# Antibody Fv mutations against a Labrys DUF982 protein

The target is a DUF982 domain-containing protein from Labrys.

Target sequence: MHVHIWSSPVRLKNGAGQPRIIATTEEAANFLLLNWPIETGEKFVEARRACLDVVNGIRPPDDARQAFIDACEEAGLSVVS

Starting Fv, with heavy (HC) and light (LC) chains each numbered sequentially: VH: QVQLVQSGSELKKPGASVKVSCKASEYTFTNNNINWVKQAPGQGFEWMGWIDADFDKATYAQGFTGRFVFSLDTSVSTAYLQISSLKAEDTATYYCANLTDRGLEYWGQGTTVTVSS VL: DVVMTQTPPSLPVNPGEPASISCRSSQSVLMSKDNTMLHWYLQKPGQSPQLLIYKVSNRFSGVPDRFSGSGSGTDFTLKISWVEAEDVGVYFCSQIIHKPITFGGGTKLEIK

Modelled complex:
């Protein structure tokens, strides 16, 4: 299985604790699947589609990175970088 | 390895409350989720929702948005399910489980709540 | 909600004979290419459920190779090449790609 590493990781603030770090398309896809705080949303749907497209070799990894950031903002998760 | 140990079974009267605990013996909840699943007697499973230890956020399935509260105490690696205003239809075995990309991979042993007058 | 339809609801078998259980989802449960989020559980009498097969065809740790899973699209099958007494229990399929997480109605495997 190929890992689609992003040009830089996305860091999510979780209150006073250490940031949750997402650095690959696969990690983002799992986070969207397992740990997402809302059931749906336009950016959530796009992020899942972008992750699928990246894994299938259709889109570059950083497209999923940006789509994931957009989904985080839609869901109210604080992106630190 | 994740092990989930639940509190003991409860016998309650209608209108009372119950709080079920689920202790994770090998992990903090920082990177983990706890899902709650209901199994009424002789029935299949009904997913109730989950709580995210990283963001301290609970998500409830539509049928569980009222009298059901998920909470955490990360200092003792324990998740809780509280059911208020208990009804006869709440009689069931309640499981906590950890969700991975392999499904509900680790299950607690279950806590049976019986509601009868 | 994604409806998971399991057949049969009851499956009496003689020891040593094969068994087959069907699960149909009302929607696709595909996450990505070769990554279908369809899982099987066994609940033995008096026990909590245990993961048996994950992602259609992968046996969980400690599961004998007489258990196999297959399927694609929305149609999935769990097979037991030969049934043993310890296989008695209720089998459930489940999907996790759509919320709420949903389960099949179960198949009770019994020894004749």
């Amino acid at each position: 299985m190929h890992v689609h590493i992003w040009s830089s990781p996305v860091r999510l603030k979780n209150g006073a604790g250490q940031p949750r770090i997402i650095a690959t398309t696969e990690e983002a896809a799992n986070f969207l699947l397992l740990n997402w705080p809302i059931e749906t949303g336009e950016k959530f749907v796009e992020a899942r589609r972008a992750c699928l497209d990246v894994v299938n070799g259709i889109r570059p990894p950083d497209d999923a990175r940006q789509a994931f950031i957009d989904a985080c903002e839609e869901a109210g998760l604080s992106v630190v970088s | 390895q994740v092990q989930l140990v639940q509190s003991g079974s409860e016998l309650k009267k209608p209108g009372a409350s119950v709080k079920v605990s689920c202790k994770a013996s090998e992990y903090t909840f920082t990177n983990n989720n706890i899902n709650w699943v209901k199994q009424a007697p002789g029935q299949g499973f009904e997913w109730m929702g989950w709580i995210d230890a990283d963001f301290d956020k609970a998500t409830y399935a539509q049928g569980f948005t009222g009298r059901f509260v998920f909470s955490l105490d990360t200092s003792v690696s324990t998740a809780y399910l509280q059911i208020s205003s208990l009804k006869a239809e709440d009689t069931a075995t309640y499981y906590c489980a950890n969700l991975t990309d392999r499904g509900l991979e680790y299950w607690g042993q279950g806590t049976t709540v019986t509601v009868s007058s | 909600d994604v409806v998971m339809t399991q057949t049969p609801p009851s499956l009496p078998v003689n020891p040593g004979e094969p068994a087959s259980i069907s699960c149909r989802s009302s929607q696709s449960v595909l996450m990505s290419k070769d990554n279908t989020m369809l899982h099987w559980y066994l609940q033995k009498p008096g026990q909590s459920p245990q993961l048996l097969i994950y992602k259609v065809s992968n046996r969980f740790s400690g599961v004998p190779d007489r258990f196999s899973g297959s399927g694609s699209g929305t149609d999935f099958t769990l097979k037991i090449s030969w049934v043993e007494a310890e296989d008695v229990g209720v089998y459930f399929c489940s999907q996790i790609i759509h919320k709420p997480i949903t389960f099949g109605g179960g198949t009770k495997l019994e020894i004749k």

All structures here are models, and every verdict on binding is computed from them rather than measured.

## CDR-L3 and the tip of CDR-H2

The first candidate, LC I97Q, is predicted to be harmless but no help. In CDR-L3, isoleucine rests against the helical target residue R48, while its backbone hydrogen-bonds to the same arginine. Glutamine keeps the backbone bond and trades the packing for a side-chain hydrogen bond. The two interactions seem to be of similar value, and the starting sequence remains the working design.

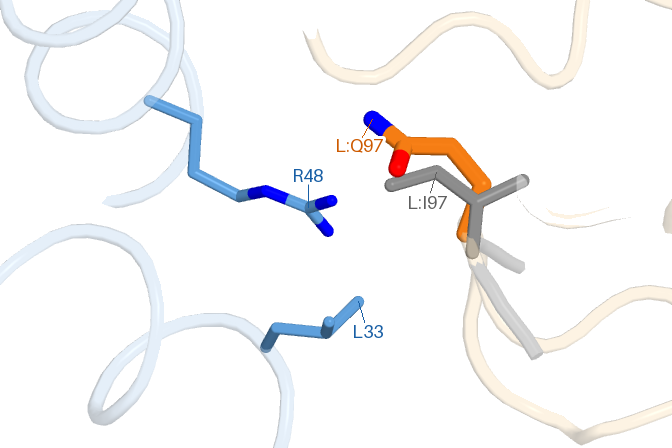
LC I97Q beside target L33 and R48, with the old side chain in gray, the new one in orange and target residues in blue. Dashes in these pictures mark polar contacts in a single prediction; the text follows the consensus of the predictions, so the two can differ.

HC F55A + LC I97Q performs about as well as the working design in silico. HC F55, in CDR-H2, lies across target L12, K13, N14, F31 and L77. Alanine gives up that packing but forms a hydrogen bond from its backbone to target N14. LC Q97 behaves as before, and LC K99 picks up a contact with target E39. Either the phenyl ring contributes less than its footprint suggests or the new interactions compensate. Neither mutation is kept.

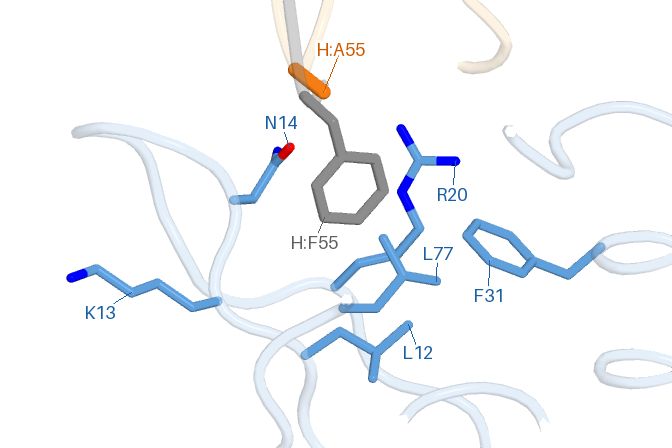
HC F55A with target L12, K13, N14, R20, F31 and L77.

## CDR-H3 and the interface rim

HC L99F is predicted to weaken binding and is dropped. The CDR-H3 leucine sits against L34 on a target helix, a simple meeting of aliphatic side chains. With phenylalanine, the complex cannot be modeled reliably, so its contacts are unknown. A larger, rigid ring may not fit the space that leucine fills.

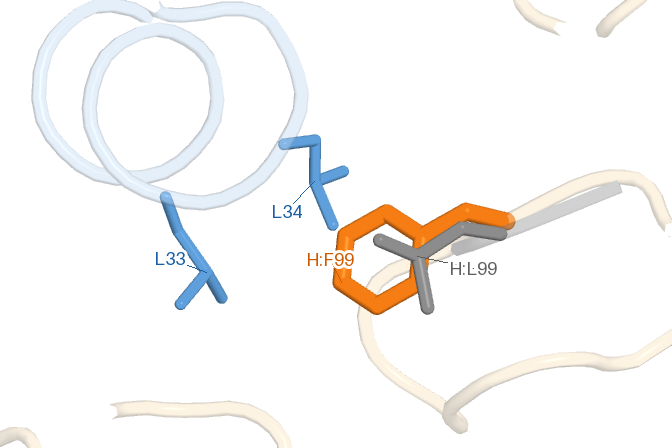
HC L99F overlaid on the earlier design's pose, near target L33 and L34.

The candidate HC N33F + HC D101L + LC S32H underperforms in silico. The original residues only graze the target: HC N33 (CDR-H1) at N35, HC D101 (CDR-H3) at N30 and L34, and LC S32 (CDR-L1) at L52 and V55. Larger or greasier side chains can sometimes close such gaps, but here no dependable binding arrangement emerges. The loss cannot be assigned to any one mutation, and all are discarded.

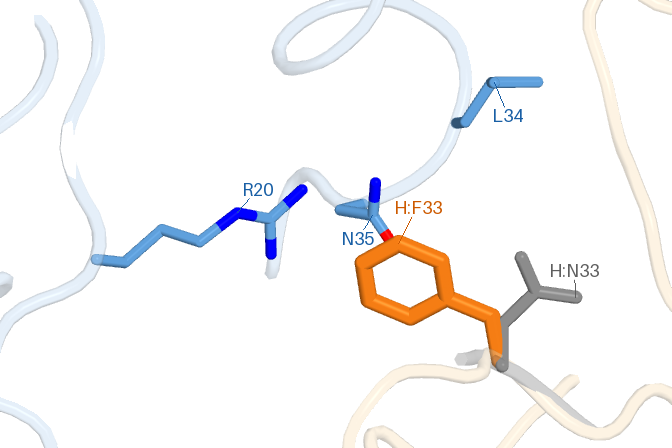
HC N33F overlaid on the earlier design's pose, near target R20, L34 and N35.

HC K57Y + LC K99Y is predicted to be harmful, so the working design stands. HC K57 in CDR-H2 makes only glancing contact with target P37, whereas LC K99 in CDR-L3 donates a hydrogen bond to the backbone of target L33. The double tyrosine variant has no trustworthy placement. Losing the flexible lysine that reaches that backbone is a plausible cause, though HC K57Y could also be responsible.

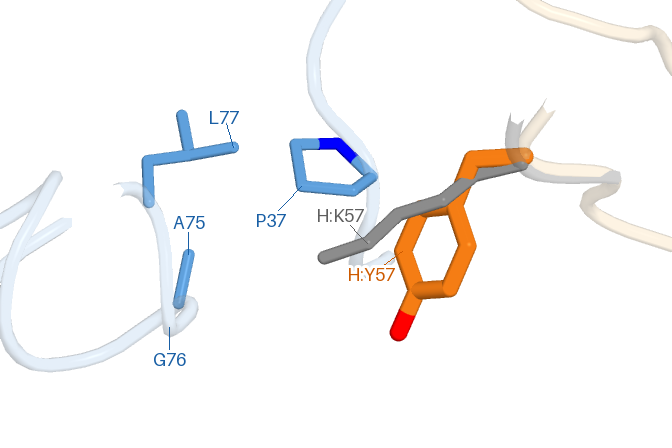
HC K57Y overlaid on the earlier design's pose, near target P37, A75, G76 and L77.

## The light chain at target L33 and R48

LC I97F is predicted to strengthen binding greatly, and this candidate becomes the working design. Like isoleucine, phenylalanine leans on target R48 and hydrogen-bonds to it through the backbone. Nearby, LC I96 now meets target L33 and LC K99 meets target E39. An aromatic face suits arginine, whose flat, charged group can stack on a ring in a cation–π interaction. That chemistry, along with a closer seating of the loop, may explain the gain.

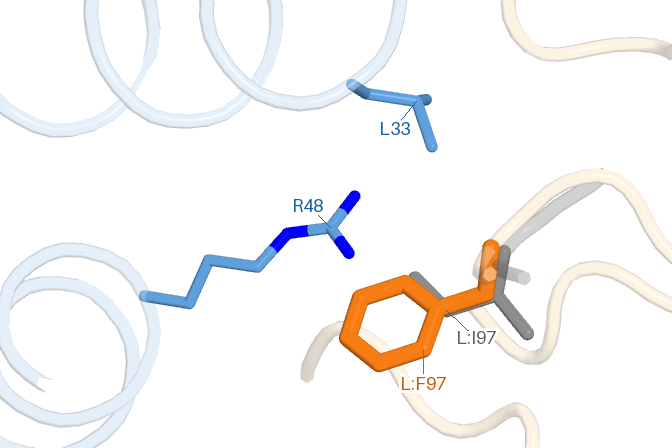
LC I97F with target L33 and R48.

With LC F97A, the candidate underperforms the new working design by a wide margin in silico. Alanine removes the ring that lies against target R48, and the model no longer settles on a credible complex. Although alanine could in principle make the same backbone hydrogen bond, the position appears to need a substantial side chain too. LC F97 stays.

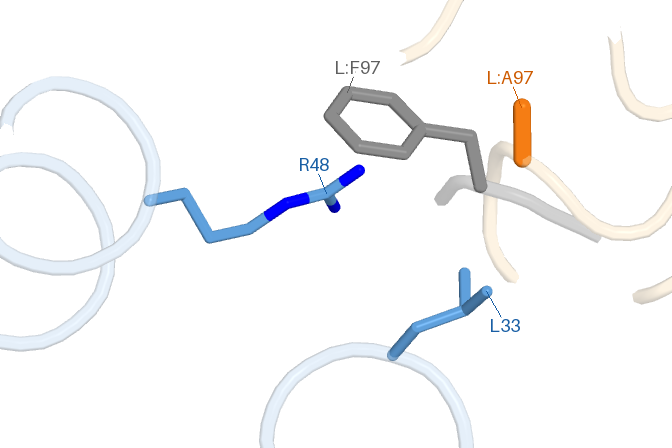
LC F97A with target L33 and R48.

HC D52M + LC M37I + LC K99M is predicted to weaken binding sharply. In CDR-H2, HC M52 presses on target N35, which the aspartate only brushes. In CDR-L1, LC I37 loses the methionine's contact with target L33 and finds no stable substitute. LC M99 rests on target I38, giving up the lysine's contact with E39 and its hydrogen bond to the L33 backbone.

The surroundings shift as well. HC N33 gains a hydrogen bond to the backbone of target L34, HC W50 meets that same leucine, and HC W47 reaches target I38. Meanwhile HC F55 loses target N14, and HC T59 loses a hydrogen bond to the backbone of target P37. The new contacts may not make up for a looser hold around target L33, but the mutations are not tested separately. None is retained.

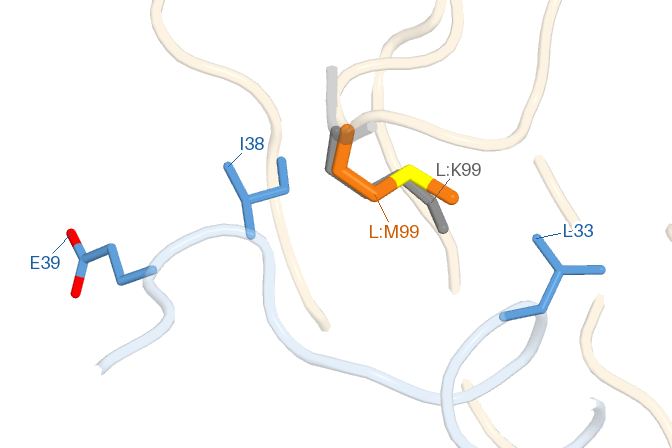
LC K99M with target L33, I38 and E39.

LC F97H is predicted to be very harmful and is rejected. Phenylalanine's packing and backbone bond at target R48 give way to a complex too uncertain to interpret. Histidine is aromatic too, but its smaller, more polar ring is generally a poorer partner for a cation. Polarity alone is an unlikely explanation, since glutamine matches isoleucine here. The advantage seems to lie with the broad, nonpolar phenyl face.

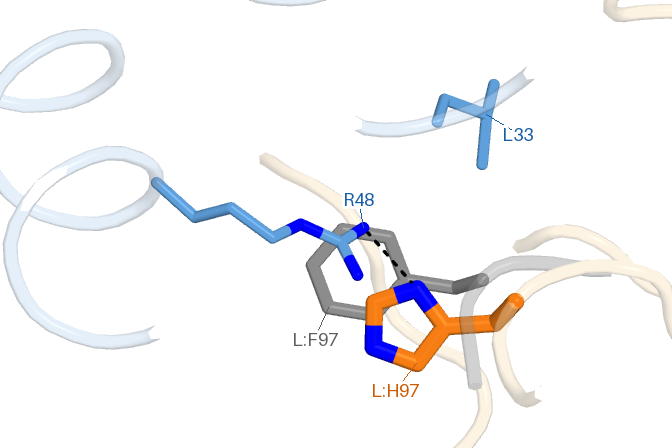
LC F97H with target L33 and R48.

## CDR-H2 at target N14 and R20

In silico, HC D54L + LC I96F underperforms severely. HC D54 in CDR-H2 forms a salt bridge with R20 on a target strand, and LC I96 in CDR-L3 sits against target L33. The variant cannot be placed with confidence. Leucine has no charge to pair with arginine, and phenylalanine may crowd target L33, so either mutation could contribute. Both are dropped.

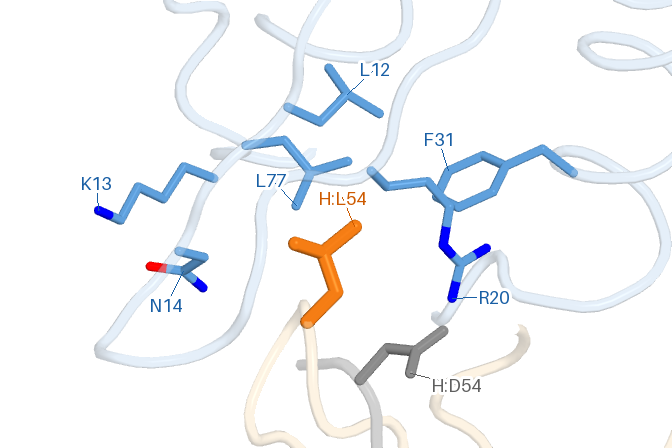
HC D54L with target L12, K13, N14, R20, F31 and L77.

HC D54R + LC K99L is predicted to weaken binding greatly and is also set aside. The first mutation puts a positive charge where aspartate pairs with target R20. The second removes the lysine that hydrogen-bonds to the target L33 backbone and lies along E39. No reliable structure results, so charge repulsion and the missing hydrogen bond donor remain inferred causes.

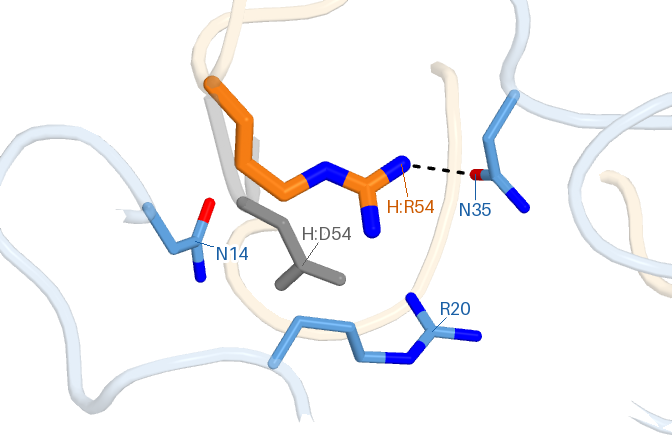
HC D54R with target N14, R20 and N35.

HC F55L + HC K57I outperforms the working design in silico, and both mutations join LC I97F. Before the change, HC F55 contacts target K13, N14 and F31. Leucine keeps the first two, meets target R20 in place of F31, and adds a hydrogen bond from its backbone to N14. HC I57 only skims target P37 and L77, whereas the lysine in the preceding working design rests on P37.

Alanine at HC 55 shows the same backbone bond, which suggests that a side chain smaller than phenylalanine lets the loop approach target N14. Leucine may allow this while still supplying packing. The predicted gain nevertheless belongs to the pair.

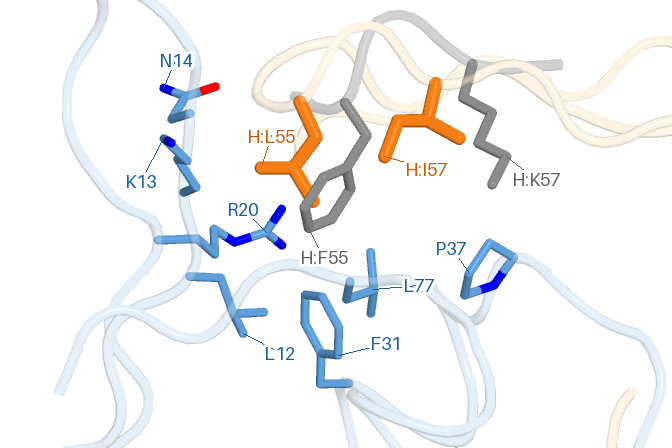
HC F55L + HC K57I with target residues including K13, N14, R20, F31, P37 and L77.

## CDR-H3 and its neighbors around target L34

The combination HC L55P + HC T59S + HC L99Y is predicted to be highly harmful and is not adopted. It alters the leucine at target K13, N14 and R20, the CDR-H2 threonine against target P37, and the leucine against target L34. The resulting binding geometry is unresolved. Proline restricts the backbone and lacks an amide hydrogen, serine loses a methyl group, and tyrosine adds bulk where phenylalanine has already fared poorly. Any of these could matter.

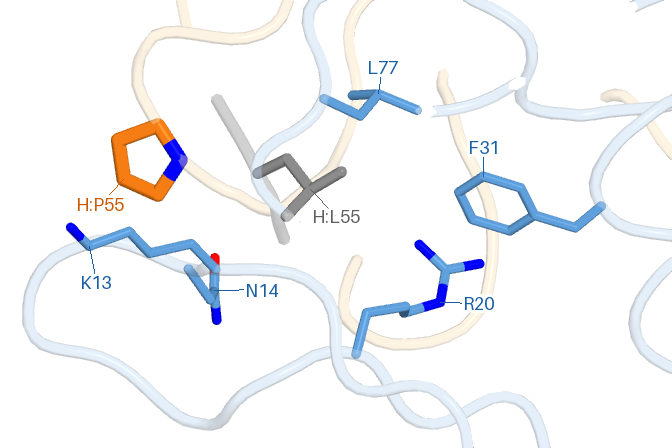
HC L55P overlaid on the earlier design's pose, near target K13, N14, R20, F31 and L77.

On its own, HC D101Y is predicted to weaken binding substantially. The aspartate lightly touches target L33 and L34, and tyrosine has only a faint contact with L34. These contacts do not explain so large a loss. The aspartate, which is kept, might help maintain the shape of CDR-H3.

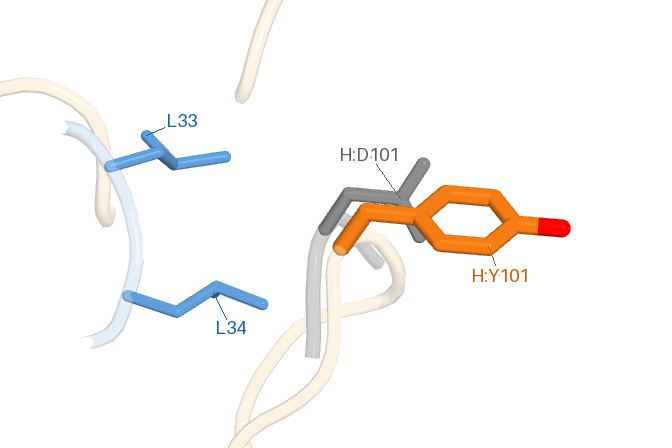
HC D101Y with target L33 and L34.

HC D54Y + HC L99W + LC M31F heavily underperforms in silico, leaving the working design unchanged. The original residues supply the salt bridge and packing at target R20, the contact with target L34, and a CDR-L1 contact with target L33, respectively. With aromatics in their places, no convincing complex is found. A lost charge pair and crowding at HC 99 would fit earlier results, while the effect of LC M31F cannot be separated out.

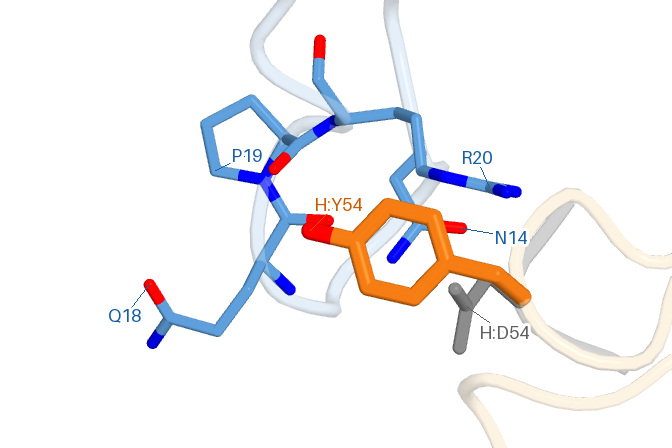
HC D54Y overlaid on the earlier design's pose, near target N14, Q18, P19 and R20.

HC L99M + HC T100M + HC D101V is predicted to do considerable harm and is discarded. Methionine at HC 99 only brushes target L34, where leucine fits closely. HC M100 stays as marginal to that residue as the threonine, and HC V101 adds only a glancing approach to target N30 to the aspartate's light contacts. Making CDR-H3 more hydrophobic yields no firm packing here, which suggests that shape matters more.

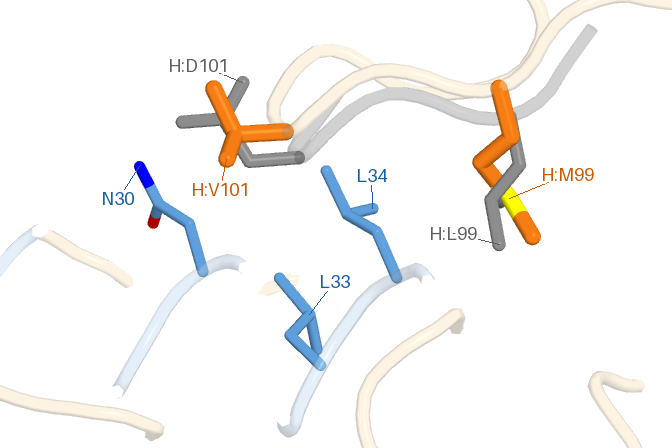
HC L99M + HC D101V with target N30, L33 and L34.

## CDR-L1 and the base of CDR-H2

HC W50Y + LC M31W + LC M37Y is predicted to strengthen binding, and all three mutations enter the working design. HC W50 lies against target N35 and W36. Tyrosine keeps the N35 packing and hydrogen-bonds to the backbone of both residues, a good use of a hydroxyl beside a loop. LC W31 exchanges the methionine's contact with target L33 for a wider helical patch of A29, C51 and L52, while LC Y37 continues to cover L33.

Target I38 also gains contacts with framework residue HC W47, HC T59 and LC K99, the last of which leaves target E39. The new hydrogen bonds and broader hydrophobic coverage probably contribute, but no single mutation can take the credit.

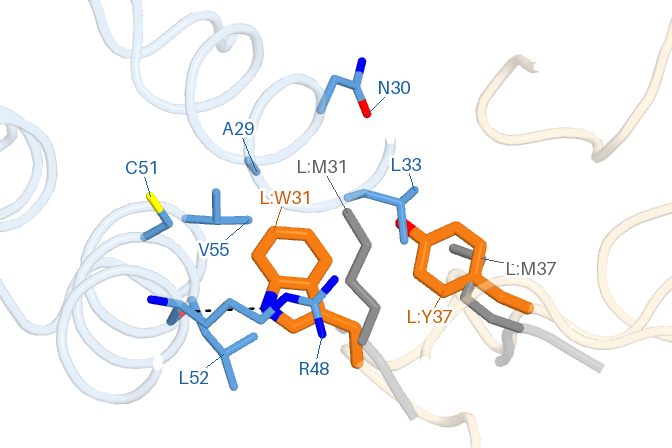
LC M31W + LC M37Y with target A29, N30, L33, R48, C51, L52 and V55.

## The interface as a whole

The best design overall carries HC W50Y + HC F55L + HC K57I + LC M31W + LC M37Y + LC I97F. It far outperforms the starting Fv in silico, and its interface is modeled with confidence.

Final sequence: VH: QVQLVQSGSELKKPGASVKVSCKASEYTFTNNNINWVKQAPGQGFEWMGYIDADLDIATYAQGFTGRFVFSLDTSVSTAYLQISSLKAEDTATYYCANLTDRGLEYWGQGTTVTVSS VL: DVVMTQTPPSLPVNPGEPASISCRSSQSVLWSKDNTYLHWYLQKPGQSPQLLIYKVSNRFSGVPDRFSGSGSGTDFTLKISWVEAEDVGVYFCSQIFHKPITFGGGTKLEIK

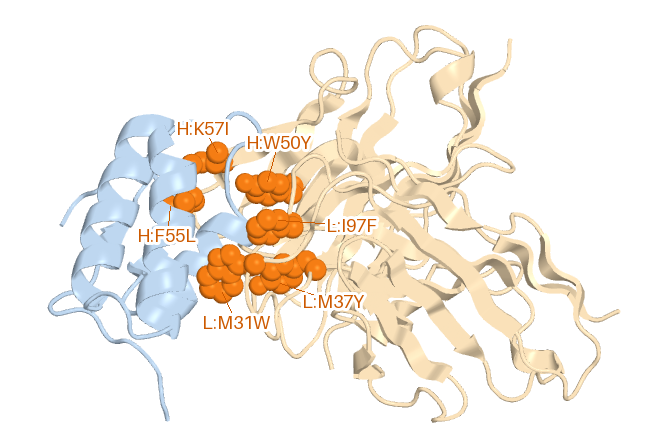
The whole final complex, with the target in pale blue, the binder in pale orange and side chains that differ from the start as orange spheres.

On the light chain, the predictions favor phenylalanine at LC 97 against target R48, the only gain traced to a single mutation. They also favor nonpolar cover for the target helices, with LC W31 on A29, C51 and L52, and LC Y37 and LC I96 on L33. LC K99 supplies a hydrogen bond to the target L33 backbone. Every candidate replacing it underperforms in silico, although each carries other mutations too.

On the heavy chain, the favored pattern is leucine at HC 99 against target L34, and acidic residues at HC 52 and HC 54, both salt-bridged to target R20 in the final model. HC Y50 offers hydrogen bonds to the backbone of target N35 and W36. HC L55 combines aliphatic packing with a backbone bond to target N14, which HC I57 also contacts. Support for these last three residues comes only from combined mutations.

The predictions argue against alanine or histidine at LC 97, phenylalanine at HC 99 and tyrosine at HC 101. Less directly, they discourage other bulky residues or methionine at HC 99, proline at HC 55, and removing the negative charges facing target R20. A position that hardly contacts this target should not be assumed free to take a larger hydrophobic side chain.